# Mutating an antibody Fv against a bacterial antitoxin protein

The target was a bacterial antitoxin Xre/MbcA/ParS-like toxin-binding domain-containing protein.

Target sequence: MPGAVADRLDSIKQHAGIRGREIAQLLDTTPQTVSRWQQGHVDPQPSKLQNLLTLEWLTDQLAEFFPPDQARLWLFAPHRLLGGDTPAARIQQGKHQDVLALIDQLRDGAFV

Starting Fv, with heavy (HC) and light (LC) chains each numbered sequentially: VH: EVQLVESGAEVKKPGSSVKVSCKASGGNFSKAVISWVRQAPGQGLEWMGRIEAGDGTTRYAQKFQGRVTITADESTSTAYMELSSLRSEDTAVYYCARSISPYKPATLAYWGQGTTVTVSS VL: QSALTQPASVSGSLGQSVTISCTGTSSLIGAYNPVSWYQQHPGKAPNLMIYDSIRQPGVSNRFSGSKSGNTASLTISGLQAEDEADYYCSSSDSSNNPVFGGGTKLTVL

Modelled complex:
Amino acid sequence: MPGAVADRLDSIKQHAGIRGREIAQLLDTTPQTVSRWQQGHVDPQPSKLQNLLTLEWLTDQLAEFFPPDQARLWLFAPHRLLGGDTPAARIQQGKHQDVLALIDQLRDGAFV
Amino acid sequence: EVQLVESGAEVKKPGSSVKVSCKASGGNFSKAVISWVRQAPGQGLEWMGRIEAGDGTTRYAQKFQGRVTITADESTSTAYMELSSLRSEDTAVYYCARSISPYKPATLAYWGQGTTVTVSS
Amino acid sequence: QSALTQPASVSGSLGQSVTISCTGTSSLIGAYNPVSWYQQHPGKAPNLMIYDSIRQPGVSNRFSGSKSGNTASLTISGLQAEDEADYYCSSSDSSNNPVFGGGTKLTVL
């Protein structure tokens, strides 16, 4: 399936309004590496692929509540329920469950 | 939180139809994707079809094509599944389920309590 | 017959770990096609526990999902009596329709 990673990267960019540079930041890699994934020149290592799929999972859910530009702002803004960390910082730390909990509260109508 | 509440149990004769309702609360119903999944006694889960509540787009499993009709009413936040030409093998619990997101329609995050439909002569 | 193959039953003793397998084609379970796990207690609706390796909010970290080749695995550590249930794997086909495994009954001894 050539392009399967590229399709996932495109989905993330579309739903969260972020670019290769921000994806690289979120996945703790370089923009050059993300570009190589996008072009199909190299496949992600298994741990990076797992994080990429997790990021897609998060951004798909976030798109229910925000258009892309607002989703981007949400990801990179400090949140009280994260002790002042950003969702992006938690994703970089591998704490995706904390970000899922925030998204779950959006479904309950909570302000975050 | 997202909650789905289904209509009560039904007893039907062969050849008739059943219509099950699924009232949603929480979340944004216009962005909801609602599937119907049935489970015959002692059996596994069988996906029947889904609807995108906001625009009415449906998709049906091939096995049920022509017998199942899924609809949604945004004003009441309610989805419906109608199964026609009932047979005894349609005896099952019928669940509605909401997908985690419209972009992952096959991943069913929120489930109704199930509606038992018994088809007997 | 399901396109996703699960053992019909598994058992384990309180406090031990068990693993439930789910095998399919590369188009159903390969590295790029996430697998979900559902738990169903008798008389209750299924409950989404895990998407690939990510637990839903409120799900104990005793539950973990993994994949290797065309096999996904649900591992439950520290077995408790309440873990006794049916477990279903699921993935999406090429039309984004759910495909369910046949289910596995977990018995806690």

All structures and binding effects described here were predicted by computation, and none was measured in an experiment.

## 1. LC A31W

LC Ala31, in CDR-L1, only grazed target Leu49 and Leu53. Replacing it with tryptophan was predicted to be neutral, and the starting design remained the parent, the best design so far and the basis for the next. The indole lay against target Gln45, Pro46 and Leu49, and a few contacts shifted elsewhere, but covering this extra surface brought no evident advantage.

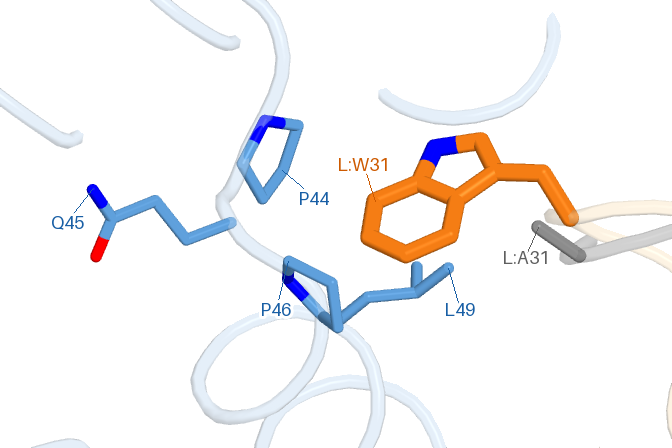
LC A31W, with the old side chain in gray, the new one in orange, and target Pro44, Gln45, Pro46 and Leu49 in blue. These views use one predicted model apiece and draw its polar contacts as dashes; the text counts only contacts that most of the models share.

## 2. HC S101T and LC Y51K

HC Ser101 in CDR-H3 rested against target Gln61, and the framework residue LC Tyr51 against target Trp57. Mutating them to threonine and lysine, respectively, gave a large predicted loss, and the pair was dropped. The complex could not be modelled with confidence, so the new contacts were unknown. A charge beside Trp57 or a branched side chain in the loop may have fitted poorly, but neither was tested alone.

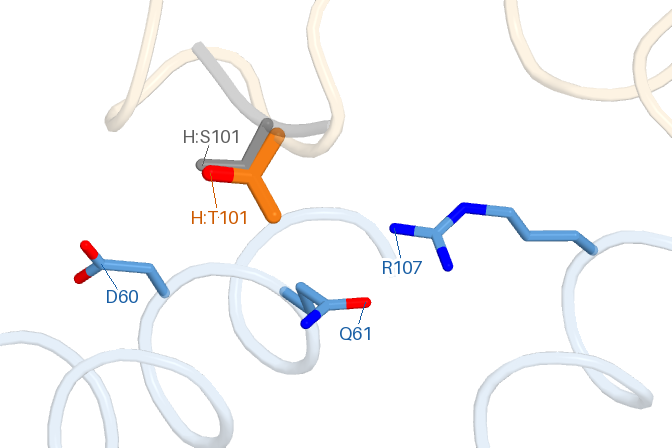
HC S101T laid onto the parent's pose, near target Asp60, Gln61 and Arg107.

## 3. HC N28I and LC Y32M

HC Asn28 in CDR-H1 scarcely reached target Glu64. LC Tyr32 in CDR-L1 sat against target Ala4, Val5 and Leu49, with a backbone hydrogen bond to Arg8. With isoleucine and methionine in their places, predicted affinity was higher, and this design became the parent.

HC Ile28 made a backbone hydrogen bond to target Glu64, while LC Met32 kept the tyrosine's contacts and also packed against target Arg8. Elsewhere, HC Tyr110 gained a hydrogen bond to target Arg107. Flexible methionine may suit that largely aliphatic patch, although the credit cannot be divided between the mutations.

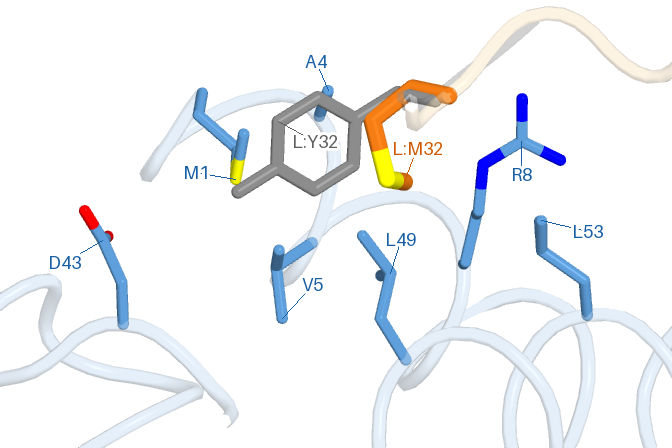
LC Y32M among target Met1, Ala4, Val5, Arg8, Leu49 and Leu53.

## 4. HC Y110N

HC Tyr110, at the end of CDR-H3, lay along target Arg107 and hydrogen-bonded to it. Asparagine here was disfavored by the calculation and was not kept. It made no lasting contact with the target, and the bond from HC Ile28 to target Glu64 also disappeared. The small amide probably lacked both the reach and the flat face that tyrosine offers an arginine.

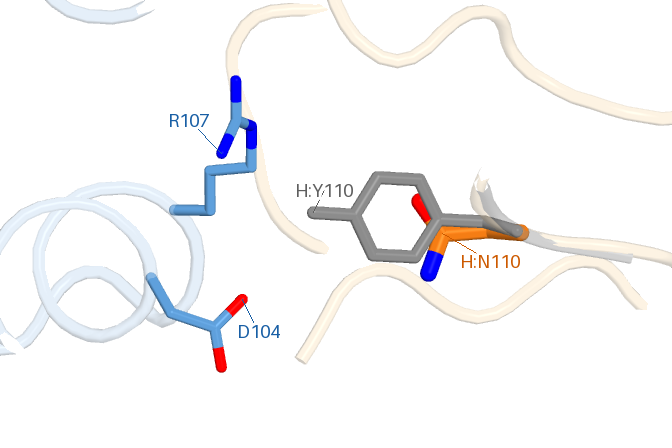
HC Y110N beside target Asp104 and Arg107.

## 5. HC Y103F

This mutation removed the hydroxyl from HC Tyr103, a CDR-H3 residue touching target His15, Asp60 and Ala63. Predicted affinity was about the same, so the parent stayed. Phenylalanine met the same target residues, suggesting that the hydroxyl had contributed little.

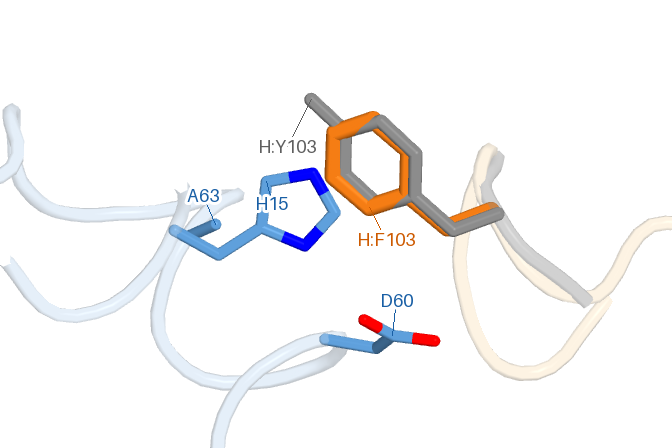
HC Y103F with target His15, Asp60 and Ala63.

## 6. LC A31V

Valine replaced LC Ala31, which sat at the fringe of target Leu49 and Leu53. The calculation favored neither version, and alanine was retained. Valine packed against Leu49, but other contacts slipped, including that of LC Met32 with target Val5. As with tryptophan, a larger hydrophobic group here seemed to be accommodated without adding anything overall.

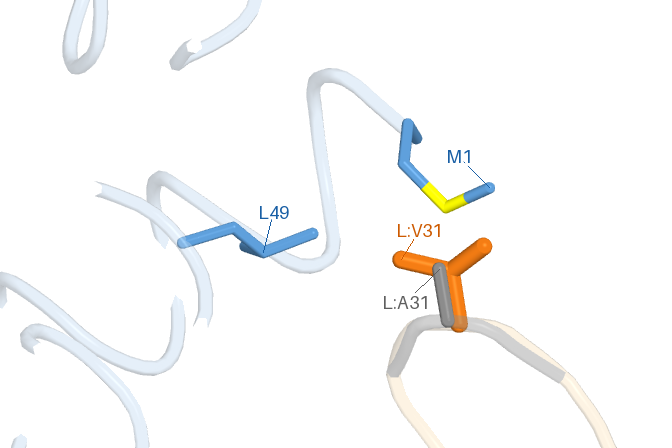
LC A31V near target Met1 and Leu49.

## 7. LC Y51T

LC Tyr51, the framework residue against target Trp57, was shortened to threonine. The design was superior by the score and took over as parent.

Threonine still touched Trp57. Target Leu53 now met LC Met32 in place of LC Pro34, while packing against target Ala63 and Gln50 was lost. A compact, uncharged side chain may have let the light chain settle differently on this helix. That reading also fits design 2, whose lysine was long and charged, though it came with another mutation.

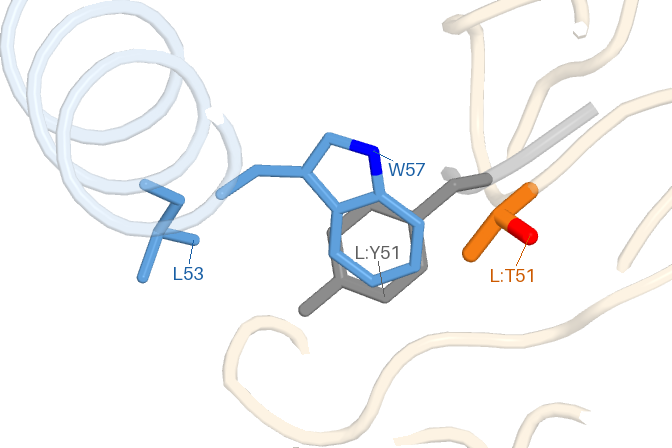
LC Y51T next to target Leu53 and Trp57.

## 8. HC Y103T

In this parent, HC Tyr103 leaned on target His15 and Asp60. Exchanging it for threonine was predicted to be neutral, and the mutation was not carried forward. Both the threonine and HC Ser101 formed hydrogen bonds to Asp60, while HC Ile100 lost its backbone bond to target Arg107. The new polar contacts may have roughly offset the losses, so the ring appeared dispensable.

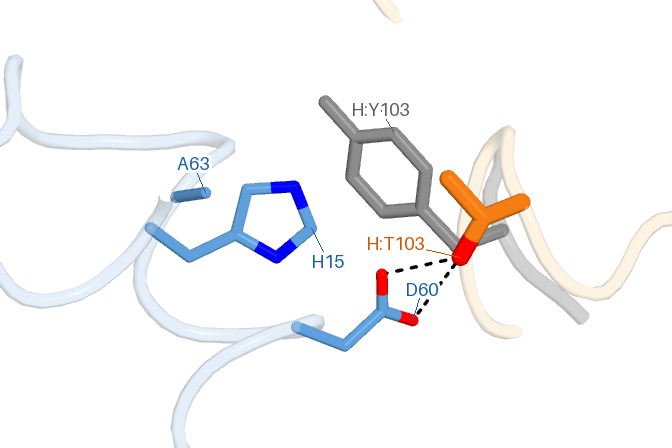
HC Y103T with target His15, Asp60 and Ala63.

## 9. HC I100T

HC Ile100 in CDR-H3 nestled against target Trp57 and Gln61, and its backbone bonded to target Arg107. Mutation to threonine lowered predicted affinity, leaving the parent in place. The Trp57 contact and backbone bond survived, but the Gln61 contact did not. A smaller, more polar side chain probably covered this surface less well, and new contacts elsewhere, with target Ala101 and Asp104, did not compensate.

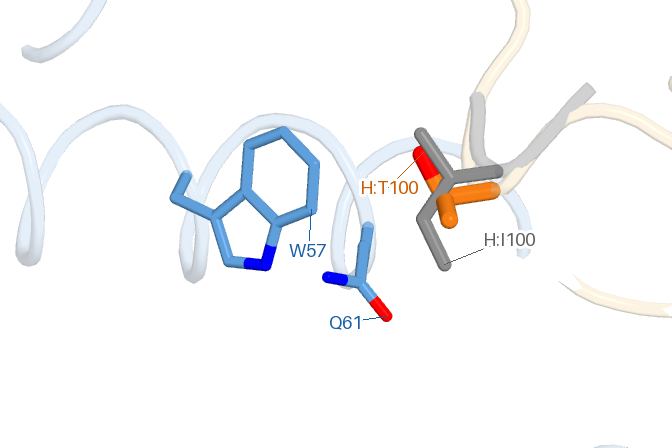
HC I100T beside target Trp57 and Gln61.

## 10. HC P102S

HC Pro102 in CDR-H3 had no persistent contact with the target. Changing it to serine produced a predicted gain, and the design became the parent. Serine did not engage the target either, so the contacts do not explain the result. Removing proline's backbone constraint may have eased strain in the loop.

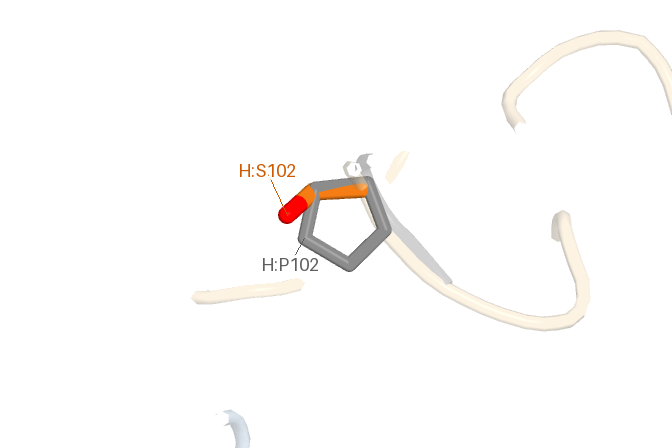
HC P102S, with no target residue close enough to be drawn.

## 11. HC S101D

HC Ser101, now lying against target Asp60 and Gln61, was mutated to aspartate. This was predicted to be deleterious, and serine stayed. Aspartate touched the same residues but put its negative charge next to Asp60, and HC Lys104 lost its salt bridge to target Glu56. Repulsion from this acidic stretch of helix was a likely cause.

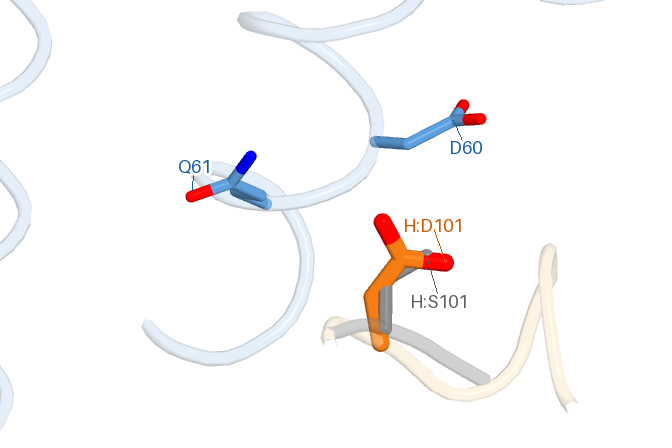
HC S101D facing target Asp60 and Gln61.

## 12. HC K31H and LC P57K

HC Lys31 in CDR-H1 packed against target Glu64 and hydrogen-bonded to its backbone. LC Pro57 in CDR-L2 rested on target Leu100 and Asp104. The design carrying histidine and lysine at these positions was far inferior by the score and was set aside.

HC His31 kept the Glu64 contacts, although HC Ile28 lost its own. LC Lys57 gave up Leu100 and formed a salt bridge with target Asp108. Less positive charge near Glu64, poorer hydrophobic packing, or both could have outweighed the new bridge.

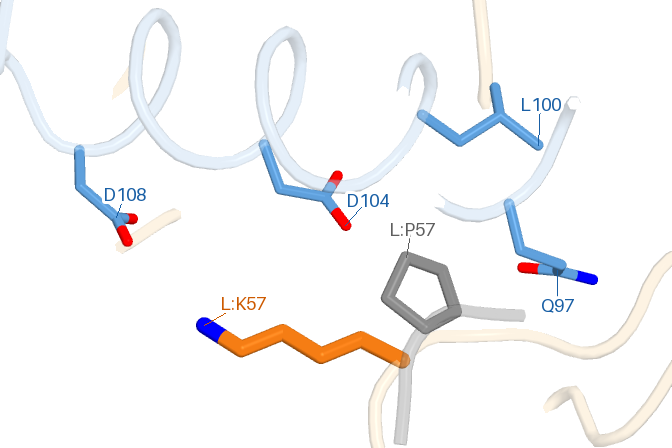
LC P57K among target Gln97, Leu100, Asp104 and Asp108.

## 13. HC S101L and LC M32Y

Leucine replaced HC Ser101 beside target Asp60 and Gln61. LC Met32, which covered target Met1, Ala4, Val5, Arg8, Leu49 and Leu53, returned to tyrosine. Predicted affinity was much lower, and neither mutation was kept.

The leucine reached target Trp57, while the tyrosine missed Leu53. Backbone bonds from HC Gly27 to target Arg107 and from HC Ile28 to target Glu64 vanished, although HC Ser102 now bonded to Glu64. Extra bulk may have displaced the heavy-chain loops, but the tyrosine could share the blame.

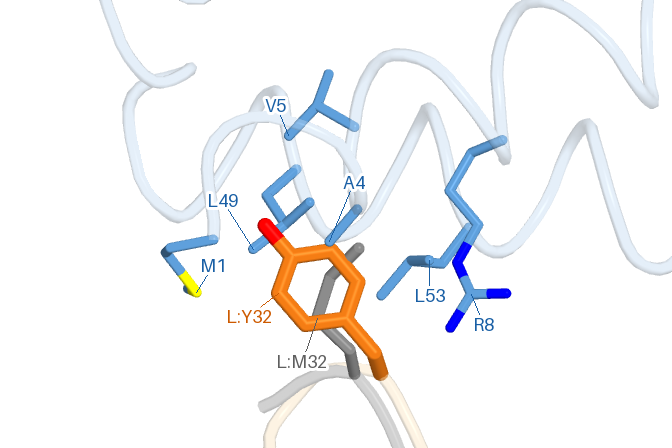
LC M32Y among target Met1, Ala4, Val5, Arg8, Leu49 and Leu53.

## 14. HC Y110L

HC Tyr110, with its packing and hydrogen bond to target Arg107, was changed to leucine. The result was a predicted loss, so the parent stood. Like asparagine, leucine found no stable partner, and the backbone bonds of HC Gly27 and HC Ile28 to the target were lost. With both a polar and an aliphatic substitute disfavored, tyrosine's ring, hydroxyl or both seemed to matter.

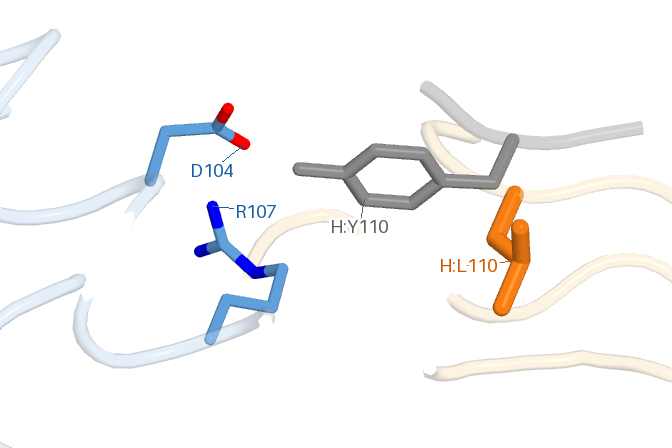
HC Y110L beside target Asp104 and Arg107.

## 15. HC G27D

HC Gly27 in CDR-H1 shared a backbone-to-backbone hydrogen bond with target Arg107. Aspartate at this position was disfavored by the calculation and discarded. It formed a salt bridge with Arg107 in place of that bond, but also sat close to target Glu64, and HC Ile28 came away from target Glu64 and Phe65. Charge repulsion and a disturbed loop probably cost more than the bridge supplied.

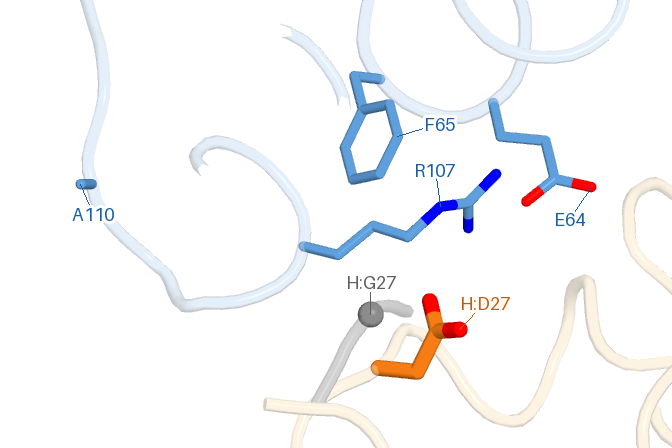
HC G27D near target Glu64, Phe65, Arg107 and Ala110.

## 16. HC K31N

HC Lys31, which lay against target Glu64 and bonded to its backbone, was mutated on its own to asparagine. The change was predicted to be strongly deleterious, and lysine was retained.

Asparagine preserved both contacts, yet HC Ile28 lost its hold on Glu64, just as in the histidine-containing design 12. Lysine's positive charge or length may help seat CDR-H1 on this acidic residue. The parallel suggests that HC K31H contributed to the earlier loss, without clearing LC P57K.

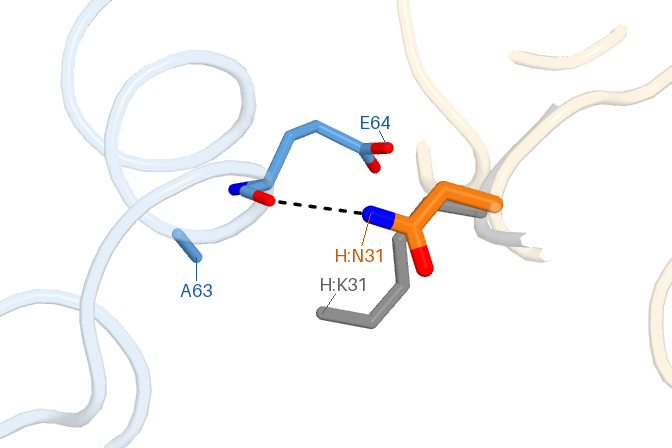
HC K31N next to target Ala63 and Glu64.

## The resulting design

Design 10 was the best overall, carrying HC N28I, HC P102S, LC Y32M and LC Y51T. Its predicted affinity was far higher than that of the starting Fv, and its interface was modelled with confidence.

Final sequence: VH: EVQLVESGAEVKKPGSSVKVSCKASGGIFSKAVISWVRQAPGQGLEWMGRIEAGDGTTRYAQKFQGRVTITADESTSTAYMELSSLRSEDTAVYYCARSISSYKPATLAYWGQGTTVTVSS VL: QSALTQPASVSGSLGQSVTISCTGTSSLIGAMNPVSWYQQHPGKAPNLMITDSIRQPGVSNRFSGSKSGNTASLTISGLQAEDEADYYCSSSDSSNNPVFGGGTKLTVL

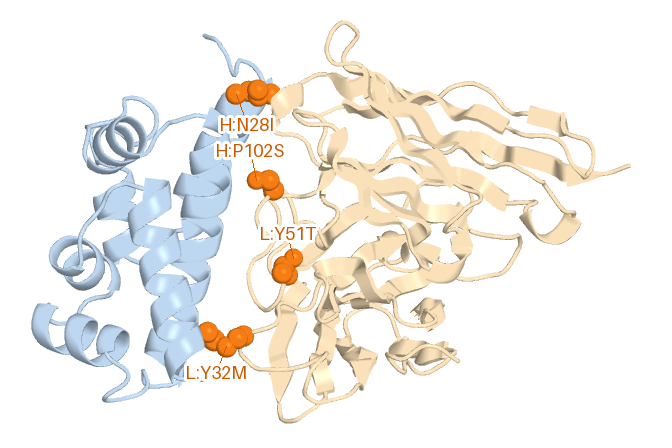
The whole final complex, with the target in pale blue, the Fv in pale orange and the side chains that differ from the start as orange spheres.

## What this target wants from a binder

Along the target's acidic helix, the predictions favored lysine at HC 31 beside Glu64 and isoleucine at HC 100 against Trp57 and Gln61. Salt bridges from HC Arg98 to target Glu64, and from HC Lys104 to target Glu56 and Asp60, also suggested a preference for positive charge, though neither residue was mutated. Around target Arg107, the calculation preferred tyrosine at HC 110 and glycine at HC 27.

The predictions also favored compact threonine at LC 51 against target Trp57, and serine over proline at HC 102. Hydrophobic side chains at HC 28 and LC 32 were favored as a pair, with isoleucine on target Glu64 and Phe65 and methionine on the patch around target Val5 and Leu49. LC 31 and HC 103 tolerated varied side chains without a predicted gain.

The predictions argued against aspartate near target Asp60 or Glu64, and against smaller replacements for HC Lys31, HC Ile100 or HC Tyr110. Threonine or leucine at HC 101 and lysine at LC 51 or LC 57 were disfavored only in paired mutations, so they remain suspects. Several disfavored designs lost the backbone bond from HC Ile28 to target Glu64, and a new salt bridge elsewhere did not rescue those that gained one.